# Antibody Fv design against elongation factor 1-beta

The target was elongation factor 1-beta from a Micrarchaeota archaeon.

Target sequence (residues unprefixed): MGQVAVTIKVYPENPDKLEDVKAAVRKIVDVVKVAEEPIGFGLVAAVITFTMEDAGGLDEIEEKIGSLPEVSQVQVSGVDRV

Starting Fv (H: heavy, L: light, each numbered sequentially): VH: EVQLLQSGAELVRPGALVKLSCKASGFTFTTYRIHWVKQRPEQGLEWFGWIQPGPDATIYDPKFQGKASITADTSSNTAYLQLSSLTSEDTAVYYCAGQVSYKIGMAYWGQGTSVTVSS VL: DVLMTQTPLSLPVSLGDQASISCRSSQSFLEDIFQSALEWYLQKPGQSPKLLIYKASNRFSGVPDRFSGSGSGTDFTLKISRVEAEDLGVYYCFQSLLTPRTFGGGTKLEIK

Predicted structure:
């Protein structure tokens, strides 16, 4: 079964939680890349790329990440075969 | 079926403390966020905070953090709102509301608990 | 705090009219994200609020298709294509992106 690279934008509950968000997501998935994206007025999202099996389960991972207390919103922005 | 059942009306004196309850049924209590919302007579809605019972995490509106305490008891599937040092400003209906997914808003609401602070 | 400003405050209508309610946020975010956290609620007289719209434009289960939400950036609109008696009450927009979560001031939909 092949692998996919998934890119998600993860929006922290508060600006000071950005590093906590990164740490919490690393406990859930195999993170390959982390970047930051300004969302306006000093607020910053984590843009996280991770790999997973190309066998479904992205919806469950997304919901698990979105249910983290440090997380306000999640948006899946890309899925690519690798 | 998802239901949130709130405790009965309270008539209390200024300076007292009151603890309101919100019992959840028909869903997995530990994974949901339970929000608390205040509505003063003939006025709009004001959000207080939420609790996520599983991780025992809370978020408050900073304006209410000394006034309100939000807790949950997972053994009884009940969330609580405790209000302290009551004044006439606290006379309101208090709602609990359930959010089952970060994607969707507060989809399930309790019936509200009326609190009257009377001197 | 993100201030959510609703207009009008009161909207008198005749049954069957189209109604339009505006909500504007005080925070200017990149266009896409605020849509994910913008919600509309209806509180009918004597009842608890009910979720109508989430993610700016998605109708919650059981909400009639005469309700539609739209908007982006800081400006959002709720439209009712043909007002029915059961639609009367106070409408609130709500942002769920930032703490504290904030409601708009409400728009009362009422009969002329």
């Amino acid at each position: 079964m092949g692998q996919v690279a998934v890119t998600i934008k993860v929006y922290p509950e508060n600006p000071d939680k950005l590093e906590d968000v990164k740490a919490a997501v690393r406990k859930i998935v195999d993170v390959v890349k982390v970047a930051e994206e300004p969302i306006g007025f000093g607020l910053v999202a984590a843009v996280i790329t991770f790999t997973m099996e190309d066998a479904g389960g992205l919806d469950e991972i997304e919901e698990k990440i979105g249910s983290l207390p440090e997380v306000s919103q999640v948006q899946v922005s890309g899925v690519d075969r690798v | 079926e998802v239901q949130l059942l709130q405790s009965g009306a309270e008539l209390v004196r200024p300076g007292a403390l009151v603890k309101l309850s919100c019992k959840a049924s028909g869903f997995t209590f530990t994974t949901y966020r339970i929000h608390w919302v205040k509505q003063r007579p003939e006025q709009g809605l004001e959000w207080f905070g939420w609790i996520q019972p599983g991780p025992d995490a809370t978020i408050y509106d900073p304006k209410f953090q000394g006034k309100a305490s939000i807790t949950a008891d997972t053994s009884s599937n009940t969330a609580y709102l405790q209000l302290s040092s009551l004044t006439s400003e606290d006379t309101a209906v208090y709602y609990c509301a359930g959010q089952v997914s970060y994607k969707i808003g507060m989809a399930y609401w309790g019936q509200g608990t009326s609190v009257t602070v009377s001197s | 705090d993100v201030l959510m400003t609703q207009t009008p405050l009161s909207l008198p209508v005749s049954l069957g009219d189209q109604a339009s309610i505006s909500c504007r946020s005080s925070q200017s975010f990149l266009e896409d994200i605020f849509q994910s956290a913008l919600e509309w609620y209806l509180q009918k007289p004597g009842q608890s609020p009910k979720l109508l719209i989430y993610k700016a434009s998605n109708r919650f289960s059981g909400v009639p298709d005469r309700f539609s939400g739209s908007g982006s950036g800081t400006d959002f609109t709720l439209k009712i294509s043909r007002v029915e008696a059961e639609d009367l009450g106070v409408y609130y927009c709500f942002q769920s992106l930032l703490t504290p979560r904030t409601f708009g001031g409400g728009t009362k939909l009422e009969i002329k």

All structures and binding outcomes here were computational predictions, and none was measured.

## 1. Candidate L:D32T + L:S96H

When it came to L:D32T + L:S96H, predicted binding stayed about where it was, and the starting design remained the running best. L:Thr32 only grazed Gln75. New backbone hydrogen bonds from L:His96 to Ser72 and from H:Tyr102 to Gln73 brought no evident benefit.

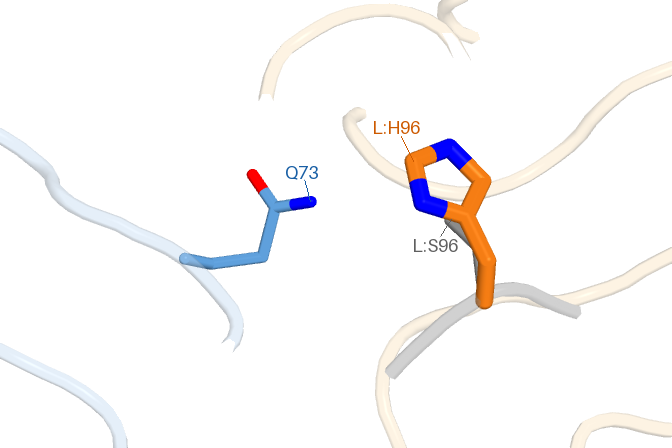
L:S96H near Gln73, with the old side chain gray, the new one orange and target residues blue. These views use one predicted model apiece and draw its polar contacts as dashes; the text counts only contacts that most of the models share.

## 2. Candidate L:L30G + L:T99P + L:R101W

By the model's reckoning, L:L30G + L:T99P + L:R101W made a far weaker binder than the running best. Glycine lost the packing and backbone hydrogen bond between L:Leu30 and Ile39. In CDR-L3, proline and tryptophan gave up a hydrogen bond and a salt bridge to Glu13, probably leaving its carboxylate short of polar partners.

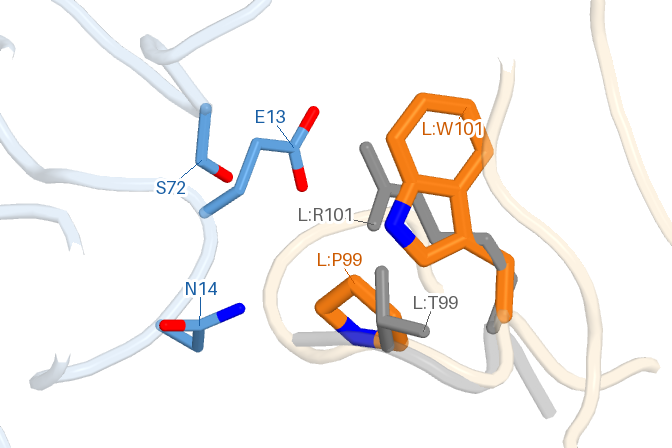
L:T99P + L:R101W with Glu13, Asn14 and Ser72.

## 3. Candidate L:E31D + L:R101Y

Once the binder acquired L:E31D + L:R101Y, the complex was predicted to be more stable, and this became the running best. Where glutamate had made no lasting contact, L:Asp31 hydrogen-bonded to Tyr11 and packed against it and Ile39, despite the nearby negative charge of Glu37.

L:Tyr101 replaced arginine's salt bridge to Glu13 with a hydrogen bond and packing. Glu13 lost a hydrogen bond from L:Thr99 but gained a salt bridge from H:Arg33 and contact with H:Trp50. Either site could have supplied the improvement.

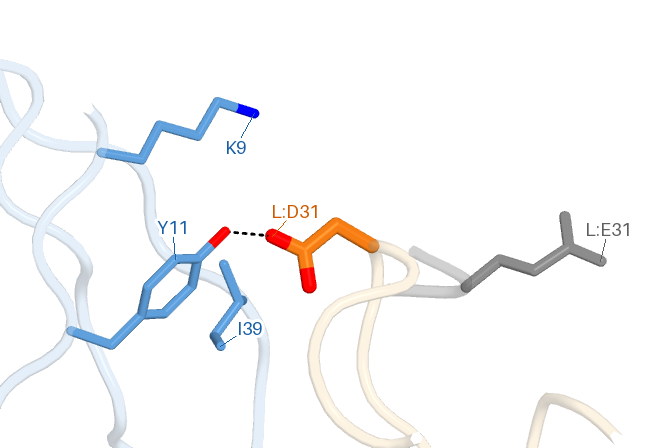
L:E31D with Lys9, Tyr11 and Ile39.

## 4. Candidate H:R33K + L:L30Q

Carrying H:R33K + L:L30Q, the modelled complex appeared about as stable as the running best, and the pair was not kept. H:Lys33 preserved the Glu13 salt bridge but not arginine's hydrogen bonds to the Leu68 and Val71 backbone. L:Gln30 retained leucine's packing and backbone bond with Ile39. The charge and the backbone pairing may have mattered more than the exact side chains.

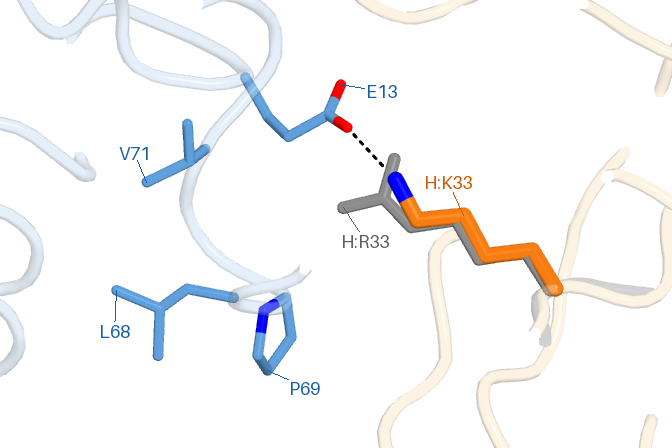
H:R33K with Glu13, Leu68, Pro69 and Val71.

## 5. Candidate H:S101L + H:Y102I

The predicted effect of H:S101L + H:Y102I on binding was strongly unfavorable. H:Ser101 had hydrogen-bonded to Glu63, while H:Tyr102 had bonded to Glu62 and lain across that helix and the strand residues Gln73 and Val74. Leucine merely rested against Glu63 and isoleucine against Gly66, suggesting that aliphatic side chains covered this acidic patch poorly.

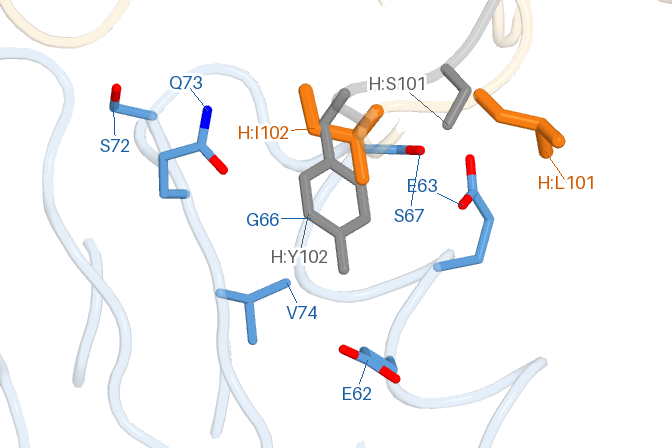
H:S101L + H:Y102I with target residues including Glu62, Glu63, Gly66 and Val74.

## 6. Candidate H:S101G + L:L30W

With H:S101G + L:L30W, predicted binding got much worse. Glycine lost the Glu63 hydrogen bond, and neighboring H:Tyr102 traded its bond to Glu62 for one to the Val74 backbone. L:Trp30 still touched Ile39 but lacked the backbone pairing, perhaps because its bulk displaced the loop.

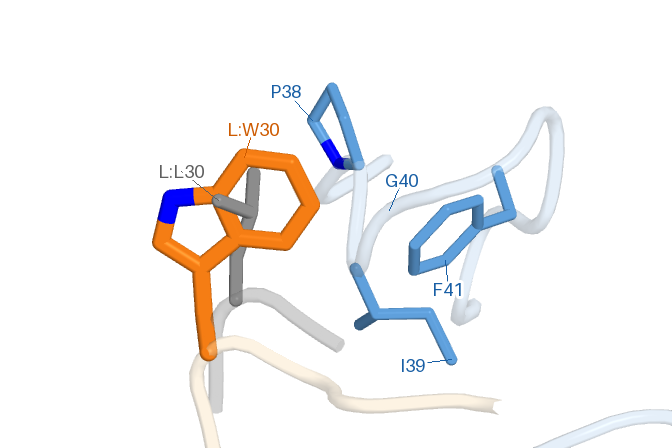
L:L30W with Pro38, Ile39, Gly40 and Phe41.

## 7. Candidate L:D31L + L:D32I

The model rated L:D31L + L:D32I a far weaker binder than the running best. L:Leu31 lost aspartate's contacts with Tyr11 and Ile39, while L:Ile32 stayed at the fringe of Gln75. The backbone bonds from L:Leu30 to Ile39 and L:Thr99 to Glu13 also vanished, so the two hydrophobic replacements may have unsettled the light chain's seating.

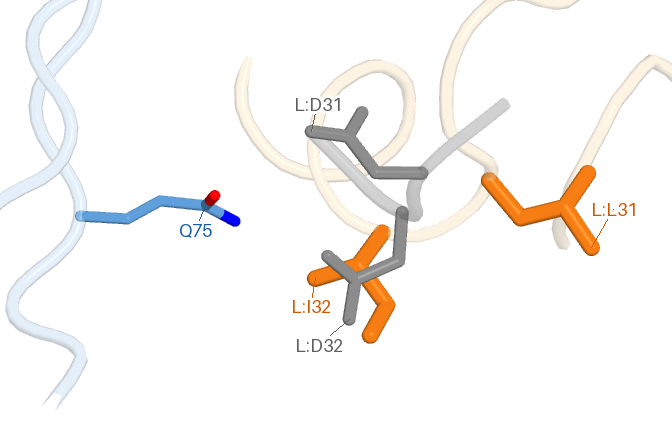
L:D31L + L:D32I near Gln75, with the old binder superimposed on the new pose.

## 8. Candidate L:L97I + L:Y101F

Given L:L97I + L:Y101F, the complex was expected to be much less stable. L:Ile97 kept the backbone bond to Ser72 but no longer reached Leu43. L:Phe101, lacking tyrosine's hydroxyl, lost the hydrogen bond to Glu13 and hardly met that residue. The hydroxyl was a plausible cause, though it was not tested alone.

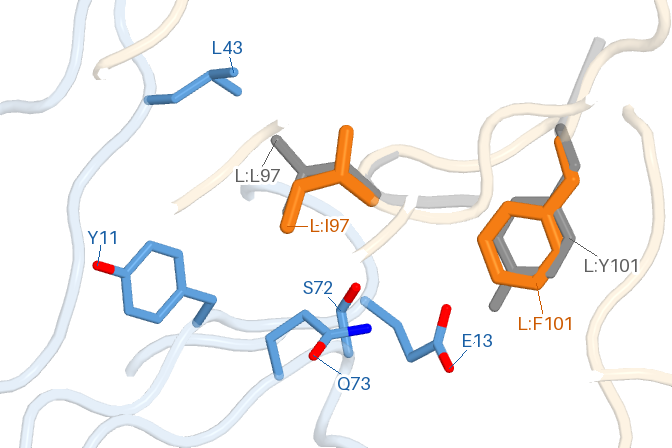
L:L97I + L:Y101F with Tyr11, Glu13, Leu43, Ser72 and Gln73.

## 9. Candidate H:I59V + L:D31S

With H:I59V + L:D31S in place, the computed complex looked about as stable as the running best, which was retained. H:Val59 fell short of Glu13, and L:Ser31 lost the Tyr11 and Ile39 contacts. Those contacts were perhaps dispensable, or removing a negative charge beside Glu37 offset their loss.

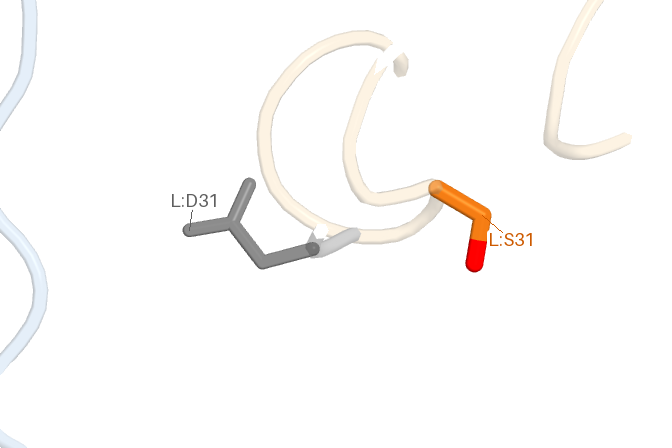
L:D31S, with the old binder superimposed on the new pose and no target residue close enough to draw.

## 10. Candidate H:K103R + L:L30Q + L:F34L

The computed effect of H:K103R + L:L30Q + L:F34L was favorable for binding, and all three entered the running best. Lysine had only brushed Glu62 and Glu63, whereas H:Arg103 formed a salt bridge with Glu63, although H:Ser101 and H:Tyr102 lost their hydrogen bonds to that helix. L:Gln30 kept the Ile39 contacts, and L:Leu34, like phenylalanine before it, made no stable contact. The salt bridge was the likeliest contributor, but no candidate isolated it.

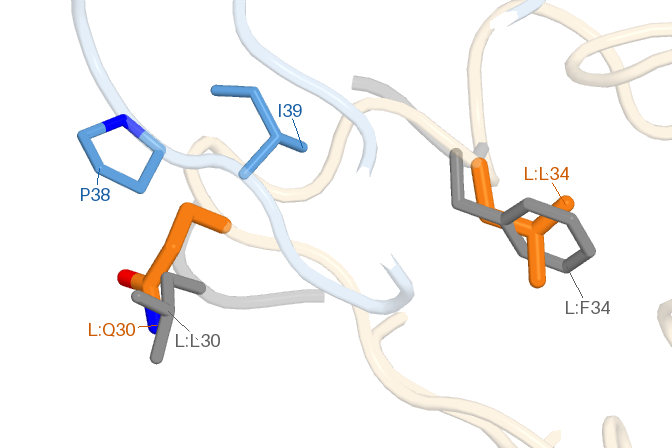
L:L30Q + L:F34L with Pro38 and Ile39.

## 11. Candidate H:R33D + H:Y102F + L:D31Y

When it came to H:R33D + H:Y102F + L:D31Y, predicted binding fell sharply. The model could not place the binder reliably, so the new contacts were unknown. Aspartate put a negative charge where H:Arg33 had paired with Glu13, and tyrosine removed the charge with which L:Asp31 by then bridged to Lys9. Either could have hurt, as could the loss of the H:Tyr102 hydroxyl.

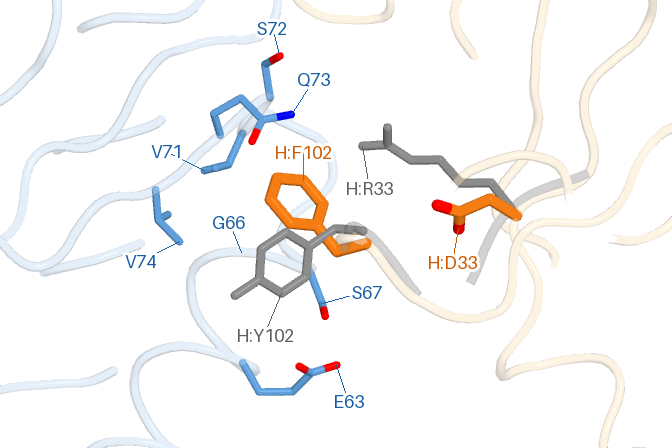
H:R33D + H:Y102F overlaid on the earlier design's pose, with target residues including Glu63, Gly66, Val71 and Val74.

## 12. Candidate L:D31T + L:S36V + L:L97R

By the model's estimate, L:D31T + L:S36V + L:L97R bound far more weakly than the running best. L:Thr31 lost the links to Lys9 and Tyr11. L:Arg97 lost the backbone bond to Ser72 and sat loosely by Tyr11, Pro12, Ile39 and Leu43, a largely nonpolar setting that probably suited its charge poorly. New packing between L:Val36 and Gln73 did not compensate.

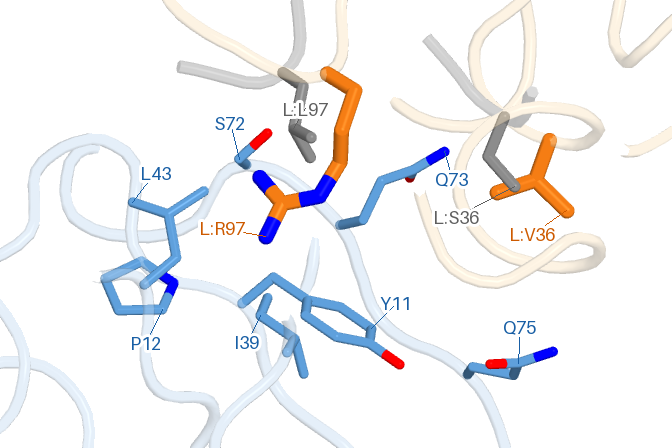
L:S36V + L:L97R with target residues including Tyr11, Ile39, Leu43, Ser72 and Gln73.

## 13. Candidate H:Y102M + L:Q27V + L:T99P

After the binder took on H:Y102M + L:Q27V + L:T99P, the complex was predicted to be far less stable. H:Met102 made a backbone bond to Glu63 but lost Val74, while L:Val27 kept contact with Phe41. L:Pro99, with neither a backbone NH nor a hydroxyl, lost threonine's hydrogen bonds to Asn14 and the Glu13 backbone, plausibly a major cost.

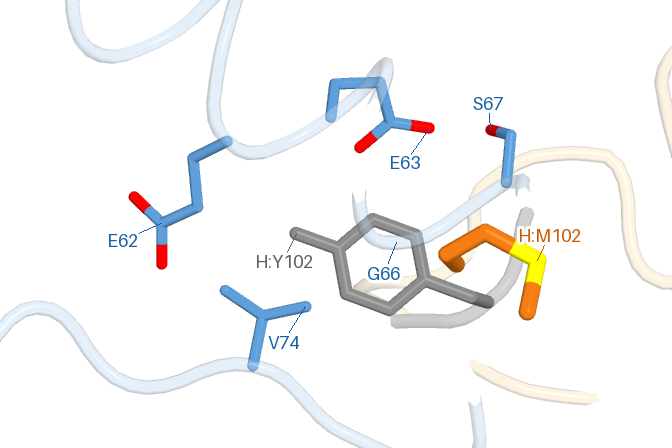
H:Y102M with Glu62, Glu63, Gly66, Ser67 and Val74.

## 14. Candidate L:S36T + L:L97R

Carrying L:S36T + L:L97R, the modelled complex appeared much less stable than the running best. L:Thr36 gained packing against Gln73, and L:Arg97 bonded to Ser72 through its side chain instead of its backbone. More distant contacts disappeared (H:Tyr32 with Ser67, H:Arg33 with Pro69, L:Val2 with Phe41), suggesting that the whole binder had shifted.

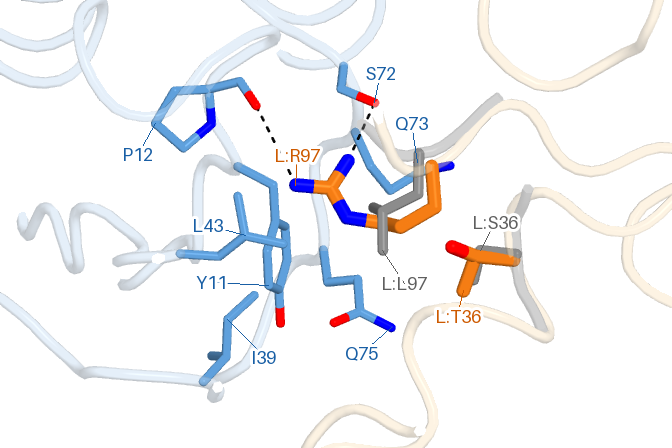
L:S36T + L:L97R with target residues including Tyr11, Leu43, Ser72 and Gln73.

## 15. Candidate H:Y32L + H:Y102L

The predicted effect of H:Y32L + H:Y102L was unfavorable for binding. H:Leu32 lost tyrosine's contact with Ser67. H:Leu102 touched Ser67 but gave up Glu63, Gly66 and Val74. Leucine was probably too small to span the surface that the rings had covered.

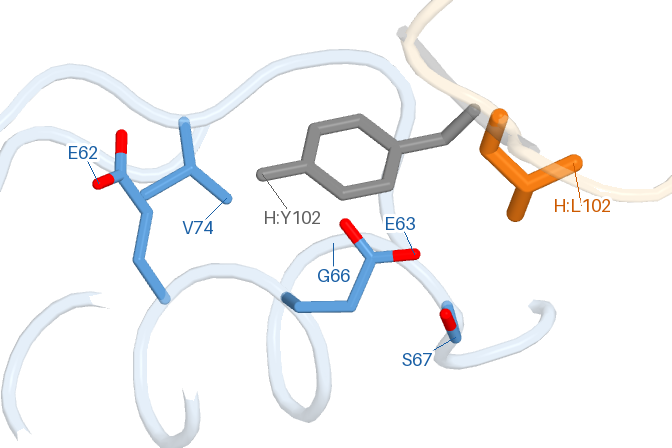
H:Y102L with Glu62, Glu63, Gly66, Ser67 and Val74.

## 16. Candidate L:L97F + L:Y101R

With L:L97F + L:Y101R, computed binding got far worse. L:Phe97 kept the Ser72 bond and added packing against Tyr11, Ile39, Leu43 and Gln73. L:Arg101 regained its salt bridge to Glu13, but H:Arg33 lost both its own bridge and its bond to Pro69. The two arginines may have competed for one carboxylate, or the larger ring may have shifted the binder.

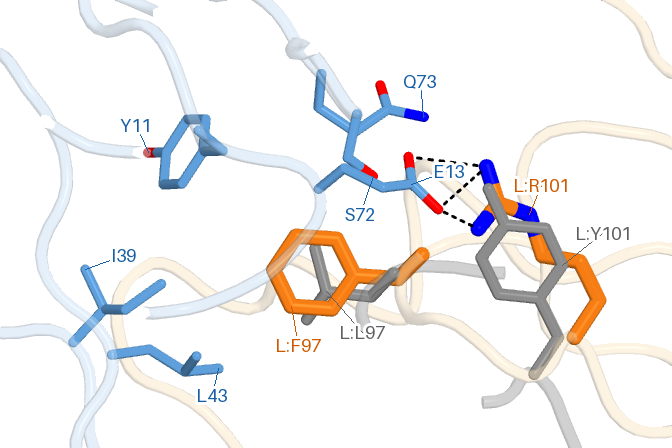
L:L97F + L:Y101R with target residues including Tyr11, Glu13, Ile39 and Leu43.

## 17. Candidate H:R33Y + L:L98N

The model judged H:R33Y + L:L98N a far weaker binder than the running best. No trustworthy bound structure emerged, so only the old contacts offered clues. Tyrosine could not reproduce the H:Arg33 salt bridge to Glu13, and polar asparagine was probably a poor substitute for L:Leu98, which had nestled against Asn14, Phe41 and Leu43.

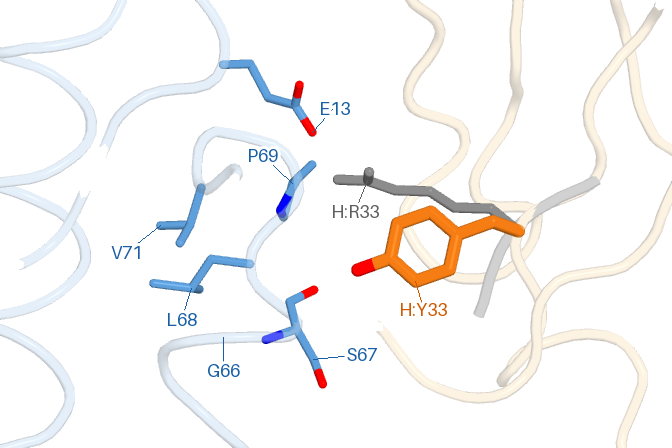
H:R33Y overlaid on the earlier design's pose, with target residues including Glu13, Leu68, Pro69 and Val71.

## 18. Candidate L:S96N + L:L97V

Given L:S96N + L:L97V, the complex was expected to be much less stable. Both positions lost their backbone hydrogen bonds to Ser72, and L:Val97 only skimmed Glu13 and Leu43. L:Leu98 also parted from Asn14 and L:Thr99 lost its backbone pairing with Glu13, suggesting that CDR-L3 had slipped out of place.

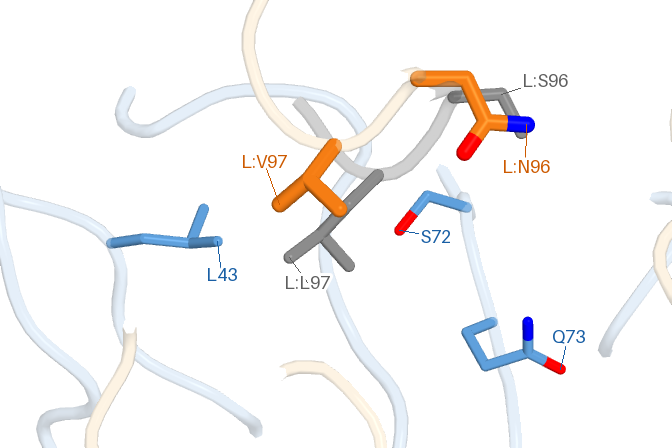
L:S96N + L:L97V with Leu43, Ser72 and Gln73.

## The resulting design

Candidate 10 was the overall best, combining L:E31D + L:R101Y with H:K103R + L:L30Q + L:F34L. It was predicted to bind far better than the starting design, and its interface was modelled with confidence.

Final sequence: VH: EVQLLQSGAELVRPGALVKLSCKASGFTFTTYRIHWVKQRPEQGLEWFGWIQPGPDATIYDPKFQGKASITADTSSNTAYLQLSSLTSEDTAVYYCAGQVSYRIGMAYWGQGTSVTVSS VL: DVLMTQTPLSLPVSLGDQASISCRSSQSFQDDILQSALEWYLQKPGQSPKLLIYKASNRFSGVPDRFSGSGSGTDFTLKISRVEAEDLGVYYCFQSLLTPYTFGGGTKLEIK

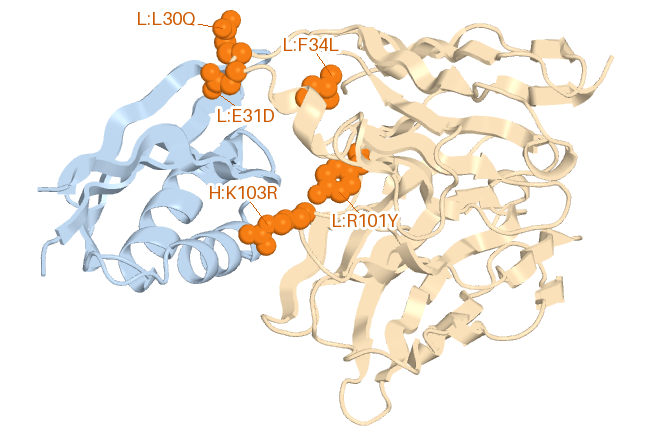
The whole final complex, with the target pale blue, the binder pale orange and side chains that differ from the start as orange spheres.

## What the predictions favored

Every candidate combined changes, so these preferences were inferred. Around Glu13, the predictions favored one positive side chain, H:Arg33 (lysine was tolerated), together with a neutral hydrogen-bond donor, L:Tyr101. H:Trp50 packed against both Glu13 and Pro69, though it was never varied. At the helix bearing Glu63, they favored the broad ring of H:Tyr102 beside the positive charge of H:Arg103.

The light chain appeared to rely on backbone hydrogen bonds: L:Ser96 and L:Leu97 with Ser72, L:Thr99 with Glu13, and L:Gln30 or L:Leu30 with Ile39. Hydrophobic L:Phe29 and L:Leu98 covered the patch formed by Ile39, Phe41 and Leu43. Near Lys9 and Tyr11, the small, polar L:Asp31 fitted well, although serine was tolerated without its contacts.

The predictions argued against removing the charge of H:Arg33, replacing L:Leu97 or L:Tyr101, and swapping H:Tyr102 for an aliphatic residue. They also disfavored candidates with proline at L:99, glycine or tryptophan at L:30, or a bulky hydrophobic side chain at L:31. Added packing did not rescue candidates that disrupted the backbone bonds or the arrangement around Glu13.